# Shaping a minibinder against a DUF7668 domain

The target, a DUF7668 domain-containing protein from Pseudomonadota: MQSMDCAAVDLVKHVVELLVAGEFDAAAQVASYSRLSAEDIAEAIRSYGCILINPPSHVWQELDVISVAIAAQPTWSVVCNLWTLEEGRSDLSLVCTIAMPAGIDGPSIEIDGIYVR

The starting binder, 67 residues long: RPTTEVVIFPFTVNGVEYVVIAERDLETGDLRRVFLAGPGADRLYELLSSDDRDEIVAAARERLAAQ

Here is the predicted structure of the unmutated complex.
């Protein structure tokens, strides 16, 4: 089974790092499309009530990934559990879609939501 | 605490495999929203027949009920 491109994984990591840093405007702006505004993202995290921390490095090799078969370019639906100081690995997750565009700059990310699973 | 739960799953309608994202209100258990993953997927969803969309929604409800 083909794993997600390294550049695509790095983009997910970058967005998560912005969330941990509380840079919600920046996170929404990195996305080519976001179903959530920066305020929506902030409220989802705040209402969960725990302090986000950066995930340990092994997480980036273990992302939940589903290939989007209908897409013209390599595209993946990704679920990334967020991590908190209180819990470690949290049920709170970033759900996003990463696509490798044809003939343009690197991967793009769409933010689909921040949910519990 | 967030009030929204999600299921994400591949599902085939008329030989085409989509990735379905379905949101559930945790307090009521009601399906809040169903959409497809990927660039341009909202337009693709709009172009599906009402029967095809109903099939996708039914699959989402089944997956949420199984959680």
């Amino acid at each position: 089974m083909q794993s997600m491109d390294c550049a695509a994984v790095d983009l997910v990591k970058h967005v998560v790092e912005l969330l941990v840093a509380g840079e919600f405007d920046a996170a929404a702006q990195v996305a080519s499309y976001s179903r959530l505004s920066a305020e929506d993202i902030a409220e989802a995290i705040r209402s969960y009530g725990c302090i986000l921390i950066n995930p340990p490095s092994h997480v980036w090799q273990e992302l939940d990934v589903i290939s989007v078969a209908i897409a013209a370019q390599p595209t993946w639906s990704v679920v990334c559990n967020l991590w908190t100081l209180e819990e470690g690995r949290s049920d709170l997750s970033l759900v996003c879609t990463i696509a490798m565009p044809a003939g343009i700059d690197g991967p793009s990310i769409e933010i689909d939501g921040i949910y519990v699973r | 605490r967030p009030t929204t739960e999600v299921v994400i799953f591949p599902f085939t309608v008329n030989g085409v495999e989509y990735v379905v994202i379905a949101e559930r209100d945790l307090e009521t258990g009601d399906l809040r929203r169903v959409f497809l993953a990927g660039p341009g997927a909202d337009r693709l969803y709009e172009l599906l027949s009402s029967d095809d969309r109903d099939e996708i929604v039914a699959a989402a409800r089944e997956r949420l009920a199984a959680q």

The site is a face of the target's β-sheet and its neighboring loops. The binder's first strand makes backbone hydrogen bonds with target Val116 and lies against target Tyr115 and Val95. Its second strand reaches from target Ile70 to Tyr115, while its third strand and first helix meet target Arg35.

Nothing here is measured in a lab: every structure and every effect comes from a model's predictions. Each design makes swaps in the binder and is compared with the baseline, the best design up to that point.

## Around the target's Tyr115 and Val116

The first design makes the swap E23W. Binder Glu23, on the second strand, rests against target Tyr115 and hydrogen-bonds to it. Predicted affinity is far lower, and the starting binder remains the baseline. The model cannot place the variant reliably, so whether the bulky indole ring disturbs the fit is unclear.

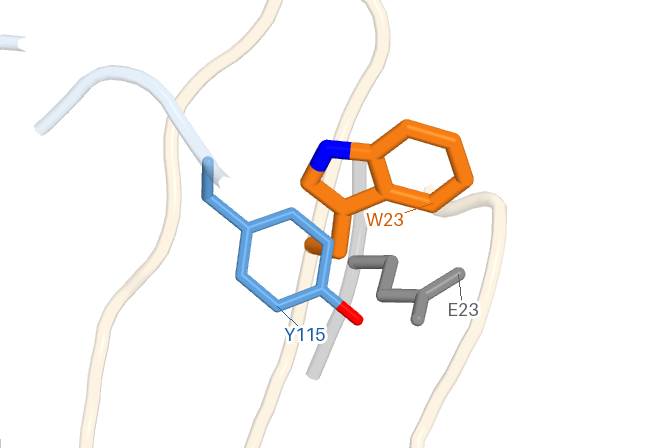
E23W beside target Tyr115, with the old side chain in gray, the new one in orange and target residues in blue. Dashes in these pictures mark polar contacts in a single prediction; the text follows the consensus of the predictions, so the two can differ.

The next design combines P2Y, T4I and E17F. Binder Pro2 sits against target Tyr48 and Val116, Thr4 against target Tyr115, and Glu17 against target Ala69. The result is less likely to bind, by the model. Binder Ile4 and Phe17 keep their predecessors' contacts, but Tyr2 trades proline's partners for target Ala44, Ser47 and Ile114. Losing the compact proline's fit may be the cost, though the three swaps cannot be separated.

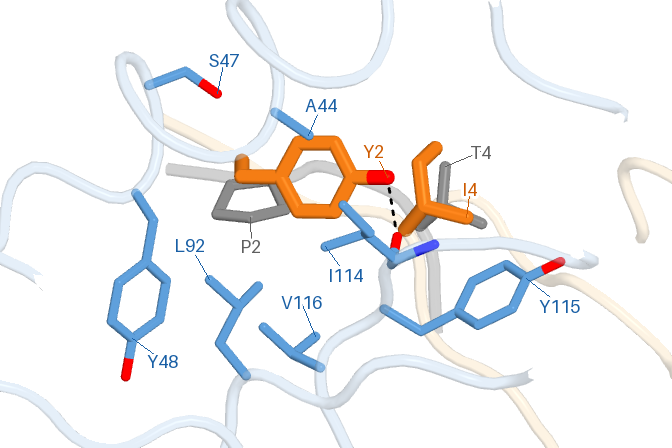
P2Y and T4I with nearby target residues, including Ser47, Tyr48, Ile114 and Tyr115.

P2L, L36Y, P39A and L44K come together. Apart from Pro2, the old residues only graze the target: binder Leu36 at Arg35, Pro39 near Ala99, and Leu44 at Ile70. The set is predicted to diminish binding sharply. No dependable complex emerges, and no single swap can be blamed.

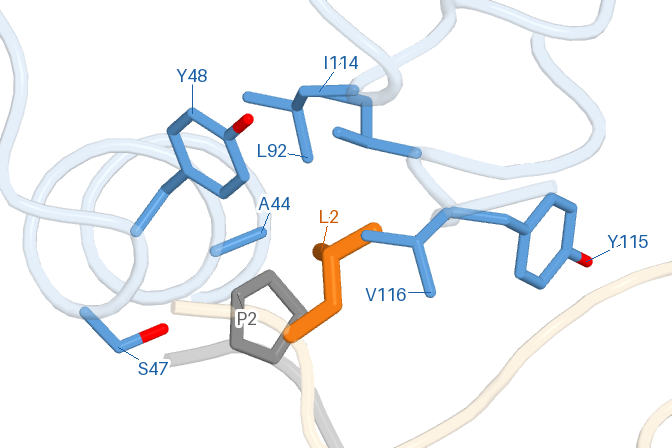
P2L, laid onto the earlier design's pose, near target Tyr48 and Val116.

## The middle of the sheet

Another design carries T4V, E5N, I8A and F35I. Binder Thr4 contacts target Tyr115, Glu5 brushes target Val116, Ile8 covers target Val95, and Phe35 lies against target Arg35 and Asp112. Predicted affinity is much lower, with no trustworthy pose. Shrinking two hydrophobic side chains at once may remove too much contact surface.

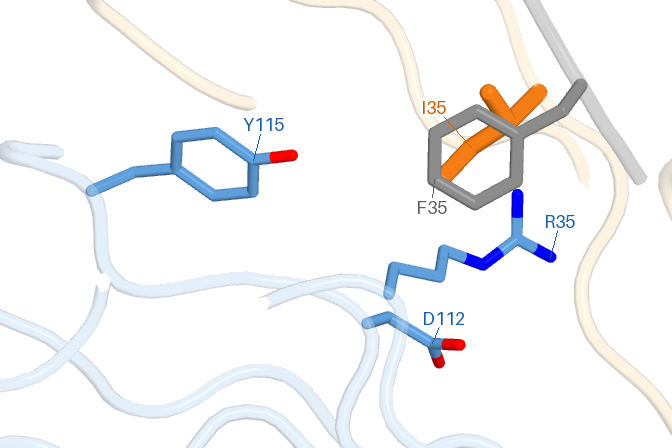
F35I near target Arg35, Asp112 and Tyr115.

I8V alone trims one carbon from the binder residue touching target Val95. This design is more likely to bind, by the model, and becomes the baseline. Binder Val8 now meets target Val79, and binder Val19 picks up target Ile66. Valine is still hydrophobic and well suited to a strand, and its smaller size probably lets the two sheets settle together better.

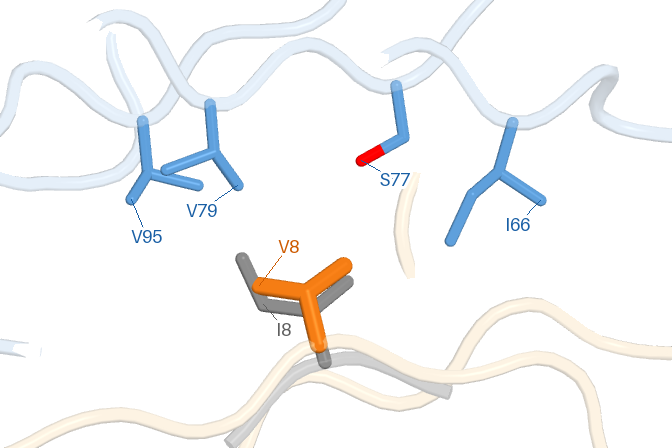
I8V among target Ile66, Ser77, Val79 and Val95.

## The second strand and neighboring loops

E23W is applied to the Val8 baseline, where binder Glu23 hydrogen-bonds to target Tyr115. The swap is predicted to diminish binding greatly. Trp23 keeps both the bond and the packing, and small gains appear elsewhere, but binder Arg1 loses its backbone bond to target Ser47 and binder Thr4 loses target Tyr115 and Val116. In this setting, the ring seems to fit at the expense of the binder's N-terminus.

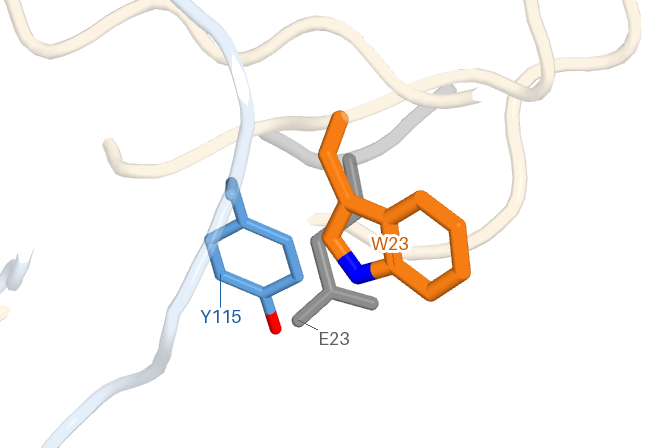
E23W next to target Tyr115.

Y18F, E23S, G38E and P39V follow. Binder Tyr18 leans on target Ile70, Glu23 bonds to target Tyr115, and Gly38 and Pro39 skim the strands around target Glu110. Predicted affinity is essentially unchanged, so the baseline stays. Binder Phe18 keeps its contact, and Val39 settles against target Thr97, Ile98, Ala99 and Glu110. However, binder Ser23 lacks the hydrogen bond, and the salt bridge from binder Asp42 to target Arg35 disappears. Gains and losses may cancel.

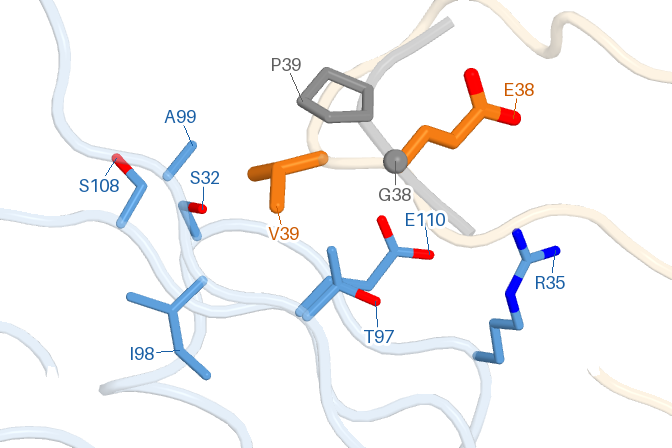
P39V and G38E near target Arg35, Thr97, Ala99 and Glu110.

The next design joins P10A, E23W and D25S. Binder Pro10 contacts target Ile66, Glu23 holds target Tyr115, and Asp25 has no regular partner. By the model, it is far less likely to bind. Binder Ala10 hardly reaches target Ile66, and while Trp23 engages target Tyr115, binder Thr4 lets go of that ring. This resembles the disturbance seen with E23W alone.

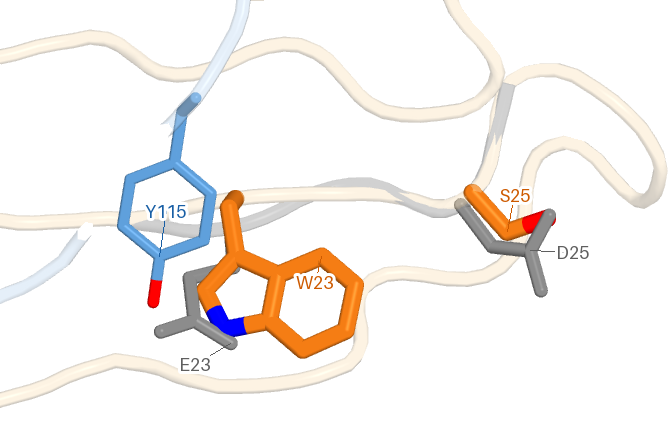
E23W and D25S, with target Tyr115.

## The target's C-terminal end

E5Q, F11L, S50D and L64F are made together. Binder Glu5 only brushes target Val116, and the other three have no lasting contact with the target. Predicted affinity is higher, and all four swaps enter the baseline. Binder Gln5 lies along target Arg117 and hydrogen-bonds to its backbone, plausibly because an amide can donate a bond where a carboxylate cannot. Q5's partner makes it the likeliest contributor, but the other swaps could act through the binder's fold.

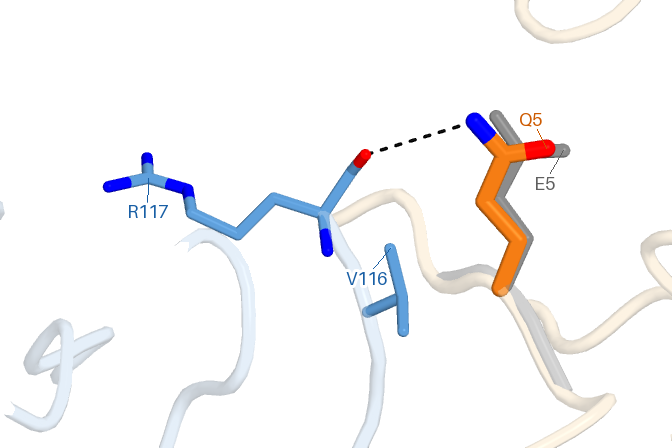
E5Q beside target Val116 and Arg117.

Q5Y, E17D and R33L come next. Binder Gln5 holds target Arg117, Glu17 now just grazes the region of target Ala69, and Arg33 sits near the like charge of target Arg35. Together they are predicted to diminish binding severely, and the model finds no reliable arrangement. Losing the glutamine's hydrogen bond may matter, and any relief of charge repulsion does not rescue this combination.

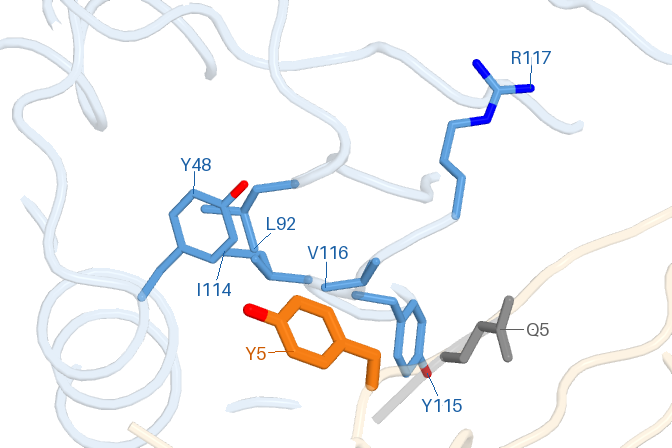
Q5Y, laid onto the earlier design's pose, near target Tyr115, Val116 and Arg117.

## Between the target's Tyr115, Arg35 and Ile70

E23W is tried alone on the Gln5 baseline, replacing the glutamate bonded to target Tyr115. Predicted affinity is far lower. Binder Trp23 keeps that bond, but binder Thr4 again loses its packing on the tyrosine, suggesting that the two compete in this pose.

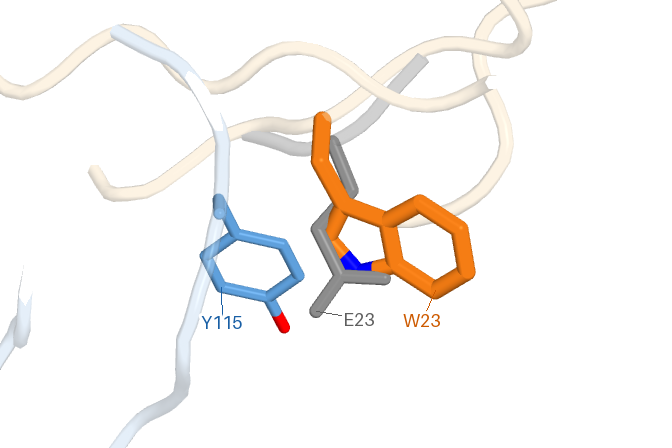
E23W alongside target Tyr115.

P10A, E23W and L44V are then combined. Binder Pro10 touches target Ile66, Glu23 bonds to target Tyr115, and Leu44 scarcely reaches target Ile70. The combination is predicted to boost binding, and all three swaps join the baseline.

Binder Trp23 now contacts target Arg35, Leu36 and Tyr115 and donates its hydrogen bond to the backbone of target Asp112, while binder Thr4 stays in place. Binder Val44 packs against target Ile70, Ala10 eases away from target Ile66, and binder Gln5, Val6 and Val19 gain contacts. Since E23W alone fares poorly on the same baseline, P10A, L44V or both make the difference, perhaps by letting the binder shift enough to seat the ring. P10A accompanied Trp23 earlier without a benefit, which points toward Val44, though other residues differed too.

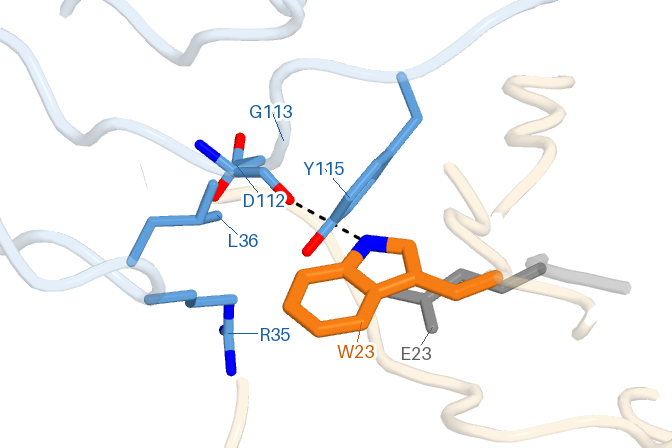
E23W among target Arg35, Leu36, Asp112, Gly113 and Tyr115.

## The margins of the site

L36Y enlarges a third-strand residue that makes only glancing contact with target Arg35. The design is much less likely to bind, by the model, and has no dependable pose. So slight a contact does not explain this; tyrosine might disturb the binder's own packing.

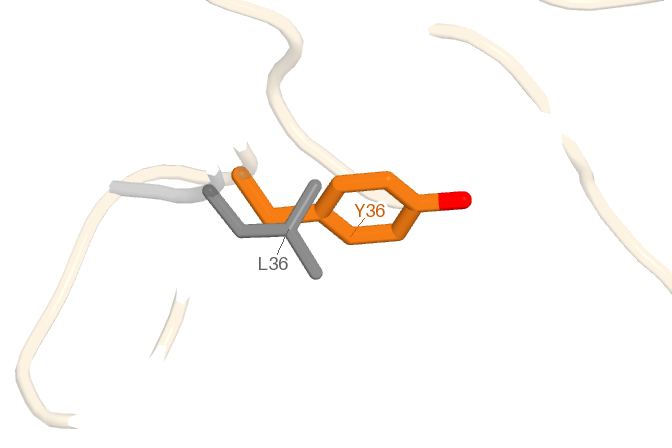
L36Y, with no target residue close enough to be drawn.

P2D replaces the proline lying against target Tyr48 and Val116. Predicted affinity is much lower. Binder Asp2 keeps only target Tyr48, and the loss spreads along the chain: binder Gln5 stops packing on target Val116 and Arg117, and binder Val6 leaves target Val95. A flexible, charged residue probably suits this hydrophobic spot less well than a rigid ring.

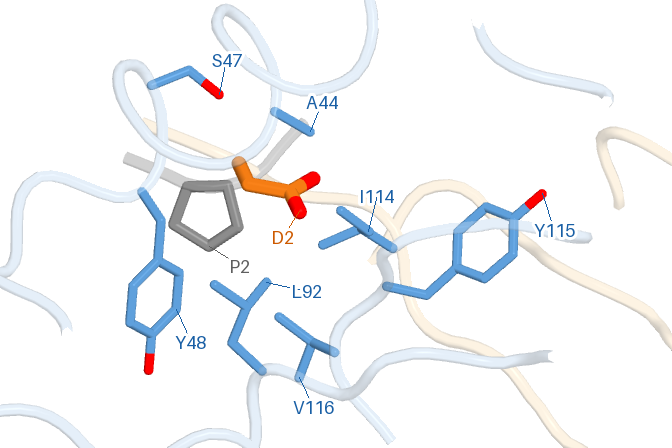
P2D near target Ser47, Tyr48 and Val116.

## The central patch and its surroundings

E17I, I21M, W23I and F35T form one design. Binder Glu17 grazes the region of target Ala69, Ile21 covers target Val95 and Asp112, Trp23 spans target Arg35 to Tyr115, and Phe35 meets target Arg35 and Asp112. These swaps are predicted to diminish binding heavily. Binder Ile23 retains only target Tyr115, Thr35 hardly reaches target Arg35, and Met21 trades target Val95 for Tyr115. Binder Thr4 also loses its hold. Removing both aromatic rings likely leaves this area underfilled, though neither loss is isolated.

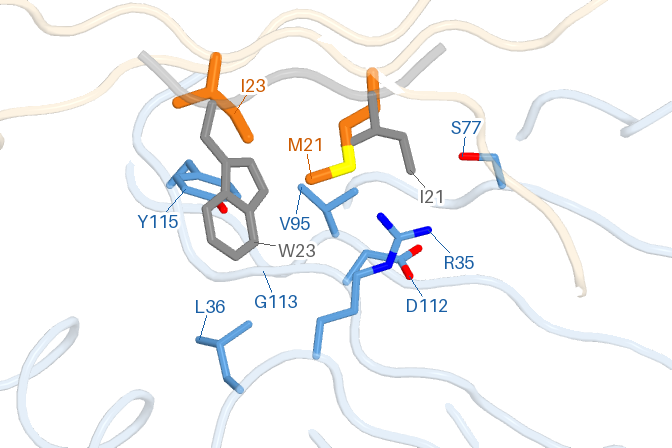
W23I and I21M near target Arg35, Leu36, Val95, Asp112 and Tyr115.

V8E changes the binder valine that now contacts both target Val79 and Val95. By the model, the variant is far less likely to bind, and it cannot be placed with confidence. Burying a carboxylate against two valines would strip away its water without offering a polar partner, a likely cause.

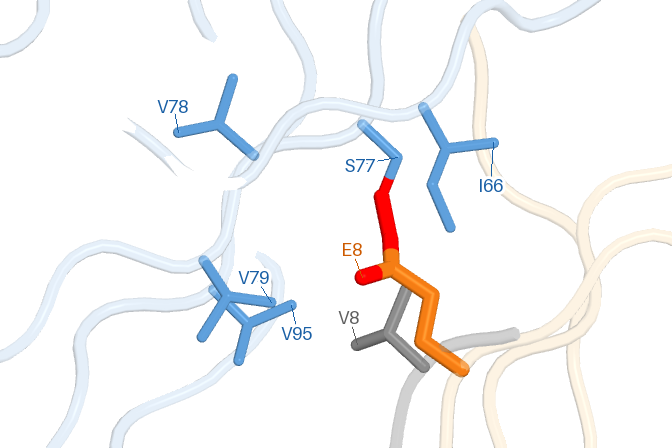
V8E among target Ile66, Ser77, Val79 and Val95.

L26F alters a binder loop residue that lightly touches target Val116. Predicted affinity is far lower. Phe26 finds no stable partner, binder Gln5 loses its bond and packing with target Arg117, and binder Val19 leaves target Ser77. The larger ring may nudge the neighboring first strand out of position.

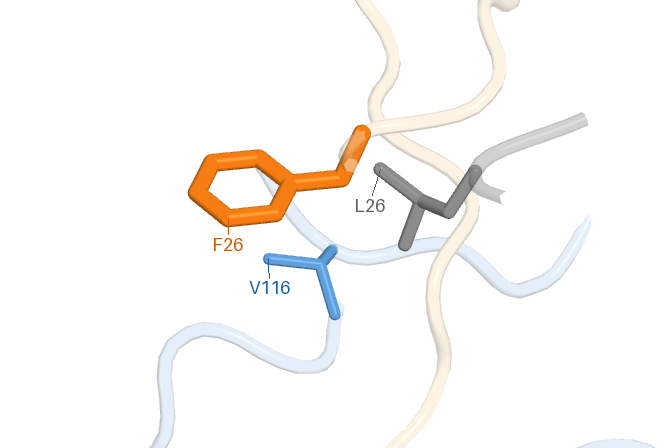
L26F near target Val116.

Y18H, I21V, L26Q and V44T each make a side chain smaller or more polar. Binder Tyr18 and Val44 contact target Ile70, Ile21 contacts target Val95 and Asp112, and Leu26 brushes target Val116. The set is predicted to diminish binding greatly, leaving no reliable pose. Weaker hydrophobic packing in several places is a plausible reason, but the individual shares are unknown.

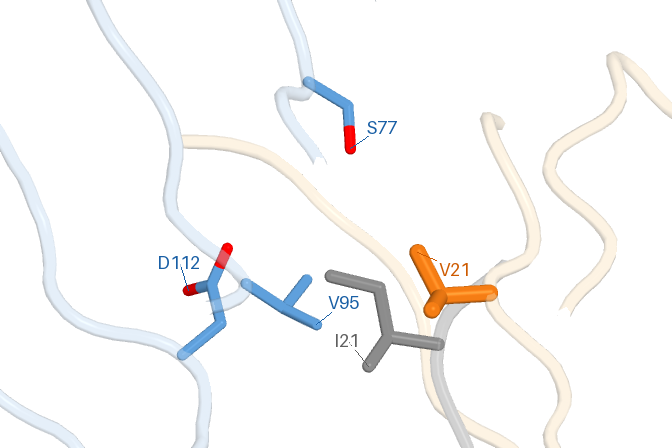
I21V near target Ser77, Val95 and Asp112.

## What the target wants

The best design overall carries E5Q, I8V, P10A, F11L, E23W, L44V, S50D and L64F. Its modelled interface is confident, and its predicted affinity is far higher than the starting binder's.

Its sequence: RPTTQVVVFALTVNGVEYVVIAWRDLETGDLRRVFLAGPGADRVYELLSDDDRDEIVAAARERFAAQ

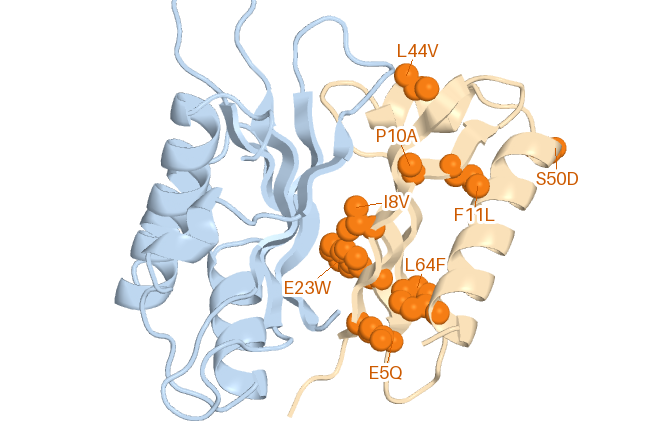
The final complex, with the target in pale blue, the binder in pale orange and side chains that differ from the start as orange spheres.

The predictions favor a well-seated first strand. That means binder Pro2 against target Tyr48 and Val116, backbone bonds from binder Thr4 and Val6 to target Val116, and an amide at position 5 reaching the backbone of target Arg117. At the center, they favor compact hydrophobic side chains: valine at position 8 over target Val79 and Val95, supported by binder Val19 and Ile21.

On one flank, binder Tyr18 and Val44 supply nonpolar cover for target Ile70. On the other, the aromatic Trp23 and Phe35 lie against target Arg35, which also forms a salt bridge with binder Asp42. Trp23 is favored only in the design that also has Ala10 and Val44, so it should not be transplanted alone.

The predictions argue against acidic residues at binder positions 2 and 8, aromatic replacements for binder Leu26 and Leu36, and any swap that pulls the first strand away from target Tyr115, Val116 and Arg117.